# Side-chain changes in a minibinder against a Niveibacterium thioesterase

The target was a thioesterase from Niveibacterium, possibly a single domain of the enzyme.

Target sequence: MSQAFSGEAAWLLDQVESALGALRAAVAPDCLRLGDAQIQIERSLPRGGDVEHHWTISESGRAGLRVAAYLAERNDPRPAVRISLTYVISDPLSGKPSLLDAERLARLNSLRA

Starting minibinder, 73 residues: MKTIPIFTFDPELIKDEEDTIDVYLKIAKRGVKRAKGKQGKELQEIYDQLKELKKGKIDRVKVNPVFVIVKDN

Here is the predicted structure of the unmutated complex.
């Protein structure tokens, strides 16, 4: 089920989520469903400009995980937007929450800083 | 500075295993801490229902919308 967000929030989430390929690979074939987010905007980011993405896994478990991320302009490494995300691990066929097996949880944990 | 908290729930999915209920409990608890007024009250109700679901006193949580809360700093 898609969820409606403000245009600014949707764009900022898309910037971070586009950078999470390794995370999606680690939990495959299950999906990540966004459970909550907190977006702190310290200054505006240009919609057409290059945006640097930085993220870490701050919490992980069989049923979900958290990501701490920030966005910055290419020419200004100071975080402009800080984003915290909680994902629920979900079965792509049913859309229902699922649990990672030990192997996938270990892969996920190997991505933690 | 502008802060946007977002929370989502899917009650048909929340009746599953204890570990998944715990993830939704954490999401709801953060919502209660971050939201005020009517939204905070609604998130408190979801939190209470999730606790009852975990205890086995109910078998599903009532459907809720996505909550988007914006703080202007």
């Amino acid at each position: 089920m898609s969820q409606a967000f403000s245009g600014e929030a949707a764009w900022l989430l898309d910037q971070v989520e586009s950078a999470l390929g390794a995370l999606r690979a680690a939990v495959a074939p299950d999906c990540l469903r966004l459970g909550d987010a907190q977006i702190q905007i310290e200054r505006s980011l240009p919609r057409g400009g290059d945006v640097e993405h930085h993220w870490t896994i701050s919490e992980s478990g069989r049923a979900g995980l958290r990501v701490a991320a920030y966005l910055a302009e290419r020419n200004d490494p100071r975080p402009a937007v800080r984003i915290s995300l909680t994902y629920v691990i979900s079965d792509p066929l049913s859309g229902k929450p699922s649990l990672l097996d030990a192997e996938r949880l270990a892969r996920l944990n190997s991505l933690r800083a | 500075m502008k802060t946007i908290p977002i929370f989502t729930f899917d009650p048909e999915l929340i009746k599953d295993e204890e570990d998944t209920i715990d993830v939704y409990l954490k999401i709801a608890k953060r919502g209660v801490k971050r939201a005020k007024g009517k939204q905070g009250k609604e998130l408190q109700e979801i939190y209470d229902q999730l606790k009852e679901l975990k205890k086995g006193k109910i078998d599903r949580v009532k459907v809720n919308p996505v909550f988007v809360i914006v703080k202007d700093n």

All structures and all gains, losses and ties described here were computed rather than measured.

## I6M/I27M

Ile6, on the binder's first strand, lay against target Phe5, Leu13 and Ala37 and shared a backbone hydrogen bond with Ala37. Ile27, on the binder's first helix, rested on target Gly35, Asp36 and Thr86. With both changed to methionine, the variant ranked far worse than the start, and no reliable complex emerged. Flexible methionine may have fitted less snugly than branched isoleucine, at either site or both.

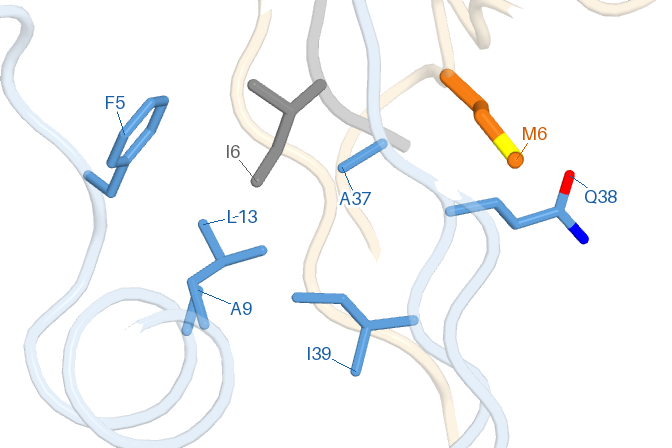
I6M overlaid on the earlier pose near target Phe5, Leu13 and Ala37, with the old side chain gray, the new one orange and target residues blue. These views use one predicted model apiece and draw its polar contacts as dashes; the text goes by what most predictions agree on, which may be fewer bonds.

## I6V/Y24F

This variant shortened Ile6 by one carbon and removed the hydroxyl from Tyr24, a binder helix residue that touched target Val88. Predicted affinity fell sharply, and the binder could not be placed with confidence. Valine may have left a gap beside target Phe5 and Leu13, but the lost hydroxyl could also have mattered.

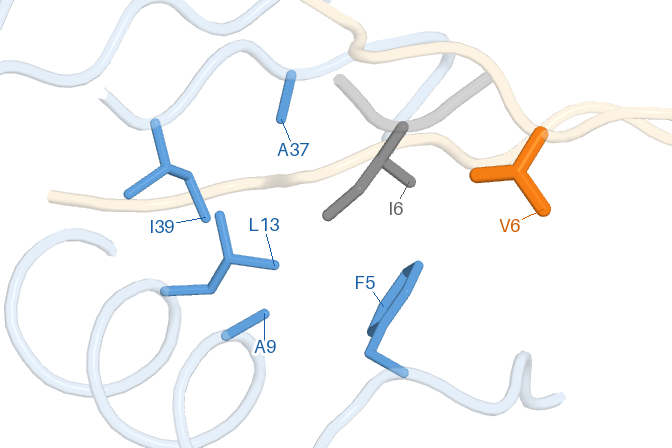
I6V overlaid on the earlier pose, with target Phe5, Leu13 and Ala37.

## I27Y

Here Ile27 alone was changed, putting tyrosine where the binder's helix met target Gly35, Asp36 and Thr86. The change was predicted to impair binding severely and yielded no dependable pose. The helix approached the target's strands closely here, probably leaving too little room for a rigid ring.

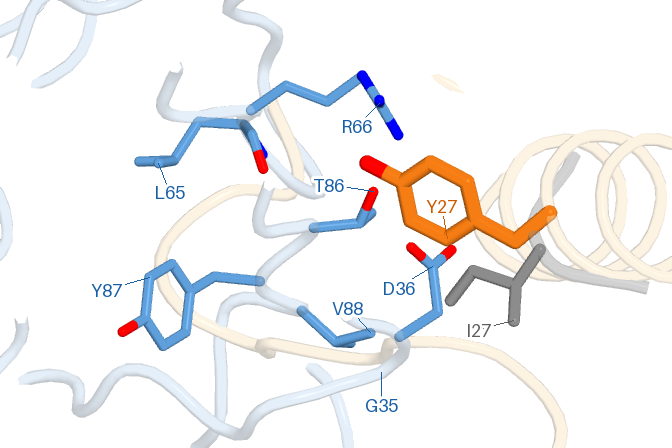
I27Y overlaid on the earlier pose, with target Gly35, Asp36, Thr86 and Val88.

## D16W

Asp16, in a binder loop, only grazed target Lys96. Tryptophan in its place ranked about the same, so the starting design remained the current lead.

The new ring found no lasting partner, and the binder settled differently. Binder Pro5 and Val66 reached target Gln3 and Leu34, respectively, and binder Phe67 formed a backbone hydrogen bond with target Gly35. Meanwhile, binder Lys2 lost its links to target Glu8 and Ile41. These gains and losses may have cancelled.

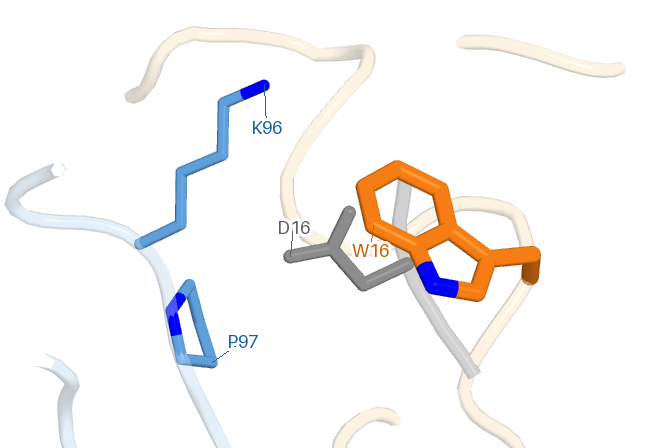
D16W beside target Lys96 and Pro97.

## F7M

Phe7, on the binder's first strand, leaned against target Asp36. The methionine variant was far less likely to bind, by the model, and its position on the target was uncertain. One contact hardly explained so large a loss. The flat ring may also have braced the strand against the rest of the binder.

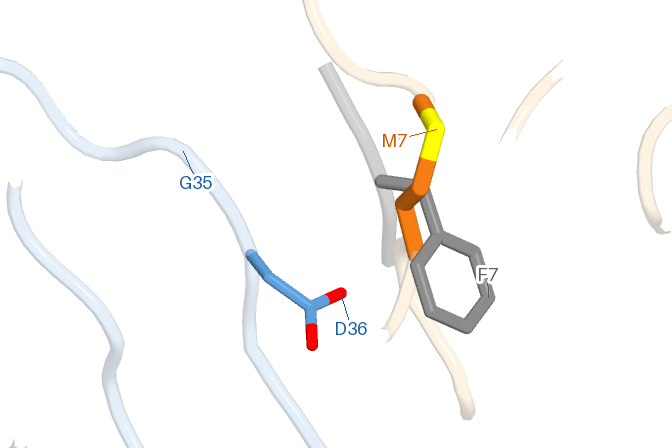
F7M near target Gly35 and Asp36.

## K2I/I6L

Binder Lys2 formed a salt bridge with target Glu8 and met target Ile41 through both side-chain contact and a backbone hydrogen bond. It became isoleucine, while Ile6, beside target Phe5, Leu13 and Ala37, became leucine. The pair ranked far worse and gave no trustworthy complex.

Isoleucine could not keep the salt bridge, and leucine, which branches farther from the backbone, generally favors strands less than isoleucine does. Suspicion fell on position 6, common to three heavy losses, although it had never been changed alone.

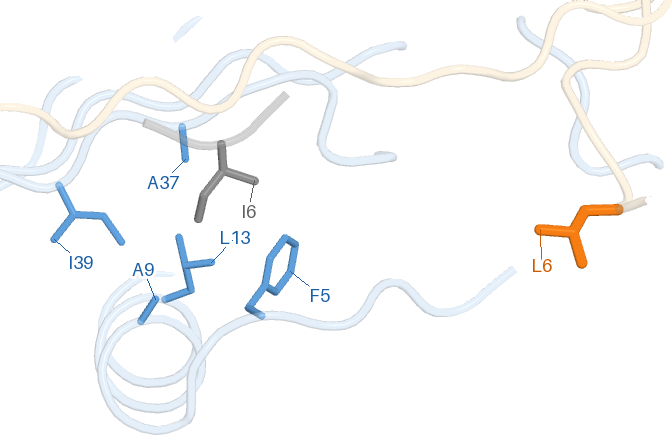
I6L overlaid on the earlier pose, with target Phe5, Leu13 and Ala37.

## T8I

Thr8, on the binder's first strand, was hydrogen-bonded to the backbone of target Leu34 and paired backbone to backbone with target Gly35. Isoleucine was predicted to improve binding, and this variant became the current lead.

Ile8 kept the Gly35 bond and exchanged the other for nonpolar contact with target Met1 and Leu34. Binder Ile69 also reached target Phe5. Isoleucine shares threonine's strand-friendly branching, so it probably preserved the pairing while covering a greasy patch better.

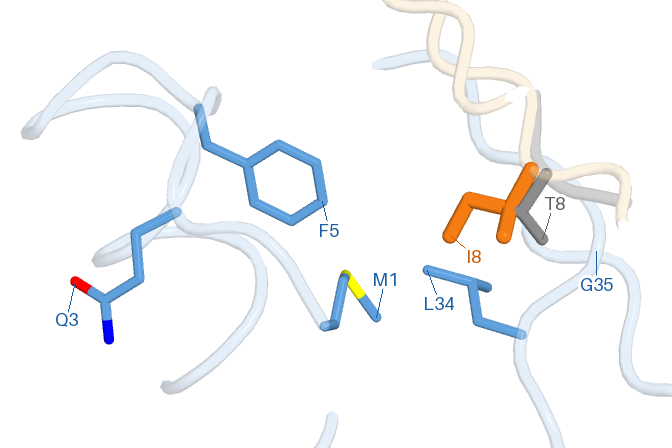
T8I with target Met1, Leu34 and Gly35.

## K2E/F7H

Glutamate replaced binder Lys2, the partner of target Glu8 and Ile41, and histidine replaced binder Phe7, which lay over target Asp36. Predicted affinity fell relative to the current lead, and the pair was dropped.

The binder moved, leaving Glu2 just brushing target Ser6 and His7 without a steady partner. Binder Ile4 gained contact with target Phe5, and binder Phe9 with target Arg33 and Gly95. However, binder Thr3 left target Gln38, and the backbone bonds to target Ile39 and Ala37 disappeared. Repulsion from target Glu8, loss of the hydrophobic ring, or both may have loosened the strand pairing.

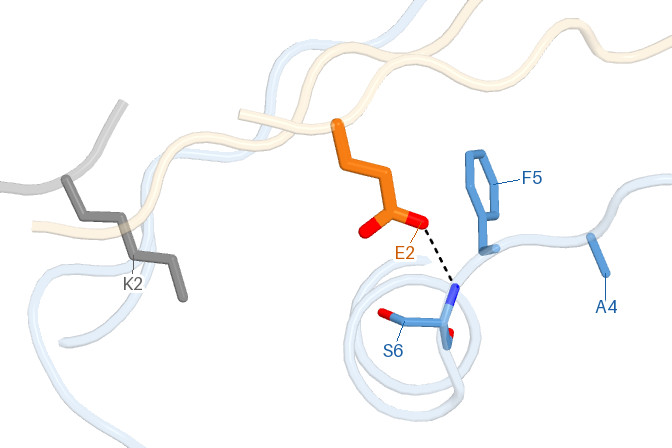
K2E near target Phe5 and Ser6, with the old binder overlaid on the new pose.

## I69S

Ile69, on the binder's second strand, touched target Phe5 in the current lead. The serine variant ranked better and took over as the current lead, carrying T8I with it.

Ser69 itself made no persistent target contact. Instead, binder Val68 regained target Phe5, binder Leu13 reached target Val88, and binder Glu17 reached target Pro97. The benefit appeared indirect, perhaps because a smaller residue let neighboring parts settle more closely.

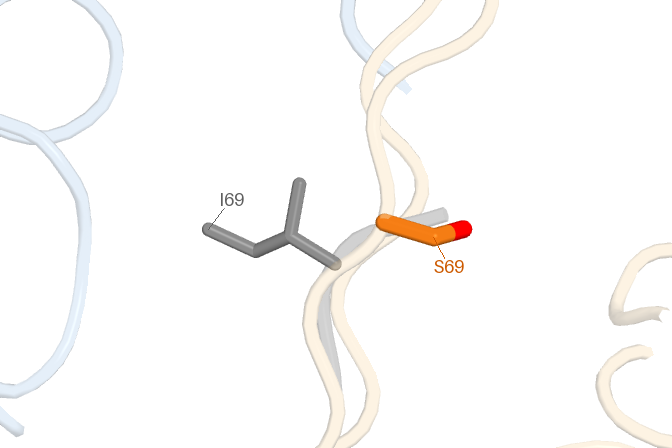
I69S with the old binder overlaid on the new pose and no target residue near enough to be drawn.

## P5N/D72F

Pro5, in the binder's first strand, had only glancing contact with target Ala37 and Gln38, while Asp72, in the second strand, had no regular target partner. Changing them to asparagine and phenylalanine was predicted to be helpful, and both joined T8I and I69S in the current lead.

Asn5 formed a hydrogen bond with target Gln38, while binder Arg34 lost its own bond to that residue. Phe72 stayed clear of the target. Removing proline restored a backbone NH and may have regularized the strand, but neither change was tried alone, so the credit could not be divided.

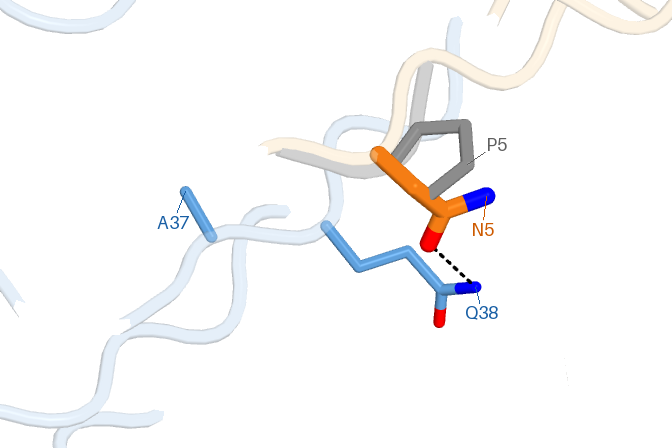
P5N beside target Ala37 and Gln38.

## D19N

Asp19, on the binder's first helix, formed a salt bridge with target Arg62. Its uncharged counterpart, asparagine, was predicted to be harmless but no better, and was not kept.

Asn19 touched target Leu99 instead. Binder Ile8 renewed a lapsed contact with target Met1, while binder Glu17 left target Pro97. The bridge seemed dispensable, perhaps because water weakens charge pairs at an interface's edge.

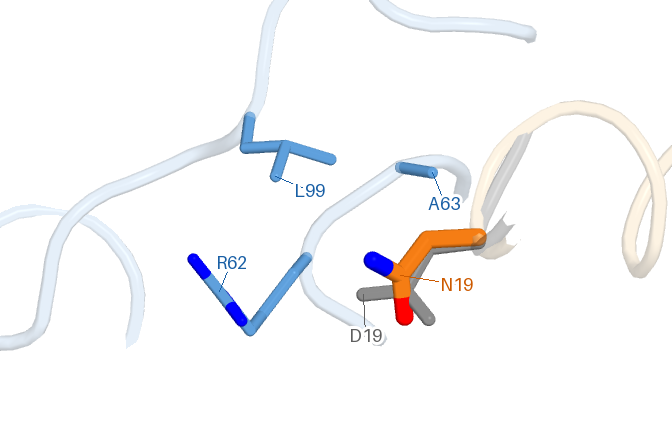
D19N near target Arg62 and Leu99.

## D19E

The same partner of target Arg62 was next lengthened to glutamate. The ranking hardly moved, and Asp19 stayed. Glu19 preserved the salt bridge and lay against target Arg62 and Leu99. With all three side chains performing alike, this position appeared permissive.

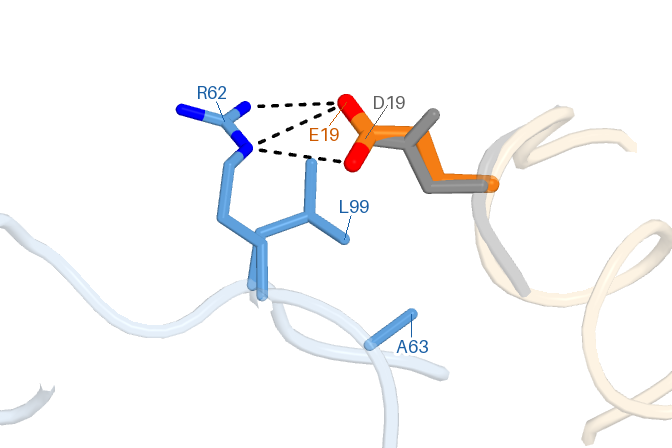
D19E near target Arg62 and Leu99.

## V68I

Val68, on the binder's second strand, rested against target Phe5. Isoleucine left predicted affinity about level and was not adopted. It touched the same ring and nothing new, suggesting that valine already supplied the useful nonpolar surface.

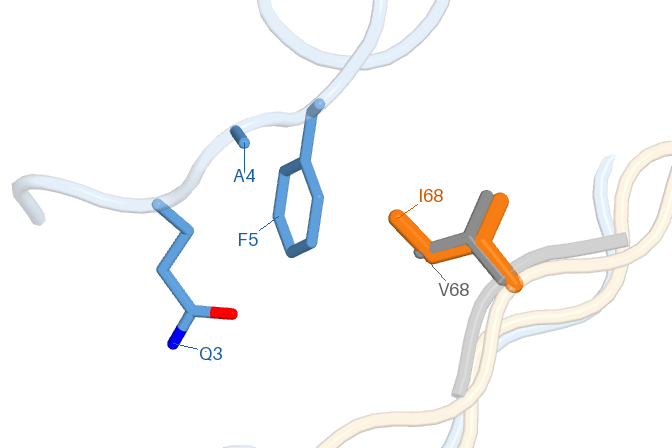
V68I beside target Phe5.

## Y24W

Tyr24, the binder helix residue over target Val88, was enlarged to tryptophan. This variant ranked alongside the current lead without displacing it.

Trp24 covered target Gly35 as well as Val88, and binder Lys15 reached target Pro97. However, binder Leu13 lost contact with target Val88, Ser90 and Lys96. The larger ring may have gained its surface at the neighboring loop's expense.

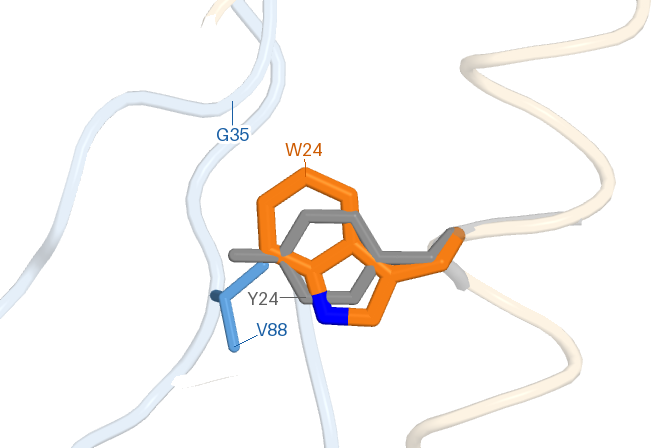
Y24W with target Gly35 and Val88.

## V23I

Val23, on the binder's first helix, touched target Ala63. With isoleucine the design was about as likely to bind, by the model, so valine was retained. Ile23 extended to target Gly64, while binder Arg30 stopped resting against target Arg66. The extra carbon apparently fitted without net benefit.

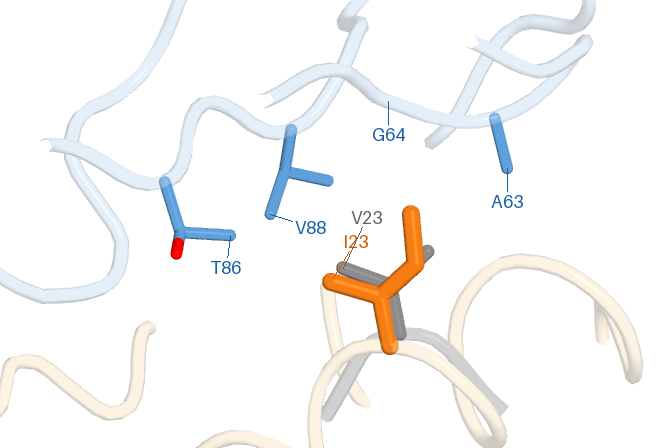
V23I near target Ala63 and Gly64.

## E12A/R30P

Glu12, in a binder loop, skimmed target Gly95, Lys96 and Pro97. Arg30, in the binder's first helix, formed a salt bridge with target Asp36 and a hydrogen bond with target Thr86, and lay against the like-charged target Arg66. The alanine and proline pair ranked far worse, produced no convincing complex and was discarded.

Proline was the likelier cause, since it would remove those side-chain bonds and disrupt the helix backbone. A contribution from E12A could not be excluded.

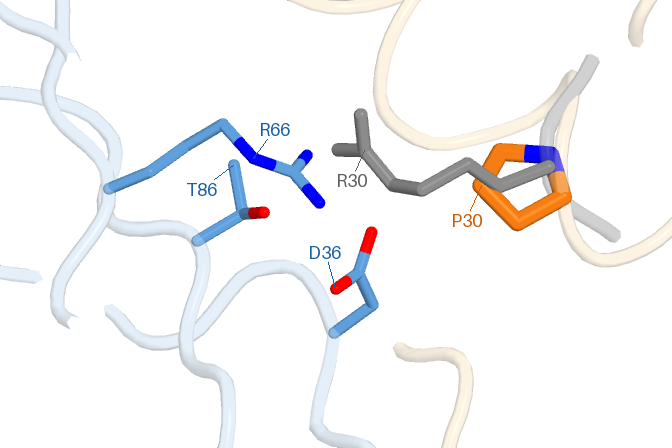
R30P with target Asp36, Arg66 and Thr86.

## T3F

Thr3, on the binder's first strand, lay against target Gln38. Phenylalanine was predicted to be neutral and was not carried forward.

Phe3 and binder Met1 both met target Gln40, and binder Ile4 added contact with target Ile39. Binder Asn5 lost its hydrogen bond to target Gln38, while binder Arg34 moved away from the like-charged target Arg66. The contacts seemed to have been redistributed with little overall effect.

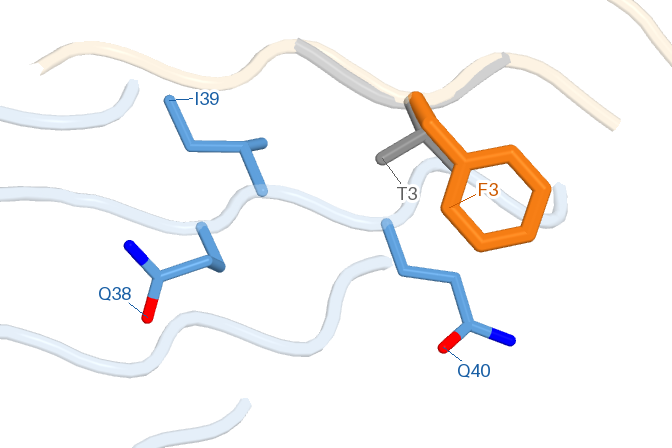
T3F beside target Gln38, Ile39 and Gln40.

## The final design

The best design combined P5N/T8I/I69S/D72F. It ranked far better than the start, and its interface was predicted with confidence.

Final sequence: MKTINIFIFDPELIKDEEDTIDVYLKIAKRGVKRAKGKQGKELQEIYDQLKELKKGKIDRVKVNPVFVSVKFN

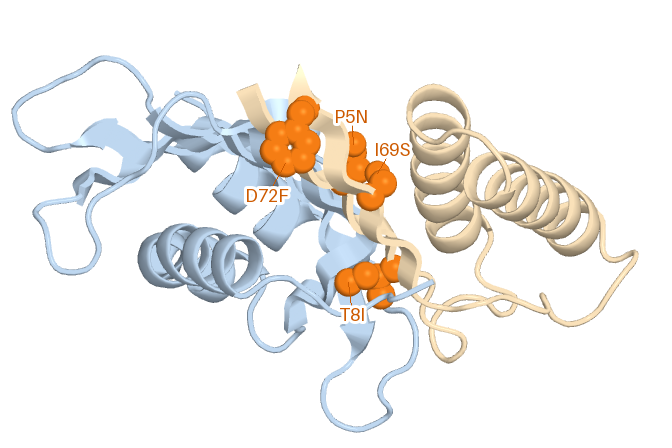
The final complex, with the target pale blue, the binder pale orange and side chains differing from the start as orange spheres.

## What the predictions favored against this target

The predictions favored a binder strand paired along the target's Gly35 to Ile41 strand, with backbone bonds from binder positions 2, 4, 6 and 8. Hydrophobic, branched side chains suited the last three, which faced target Ala9, Phe5 and Leu34, respectively. Isoleucine outranked threonine at position 8, and phenylalanine far outranked methionine at position 7. Ile6 and Lys2 looked safest left alone, although both were only changed in pairs and one variant lost Lys2's contacts without penalty.

On the binder's helix, the favored arrangement was a compact isoleucine at position 27, an aromatic residue at 24 over target Val88, and Arg30 reaching target Asp36 and Thr86. Binder Leu13 and Val68 supplied further nonpolar contact at the target's Pro97 loop and Phe5. Serine was preferred to isoleucine at binder position 69, while Asn5 and Phe72 were supported only together.

Added bulk at binder positions 3, 16, 19, 23, 24 and 68 brought no predicted gain. The changes to avoid were tyrosine at 27, methionine at 7 and, on less direct evidence, proline within the helix or an acid facing target Glu8.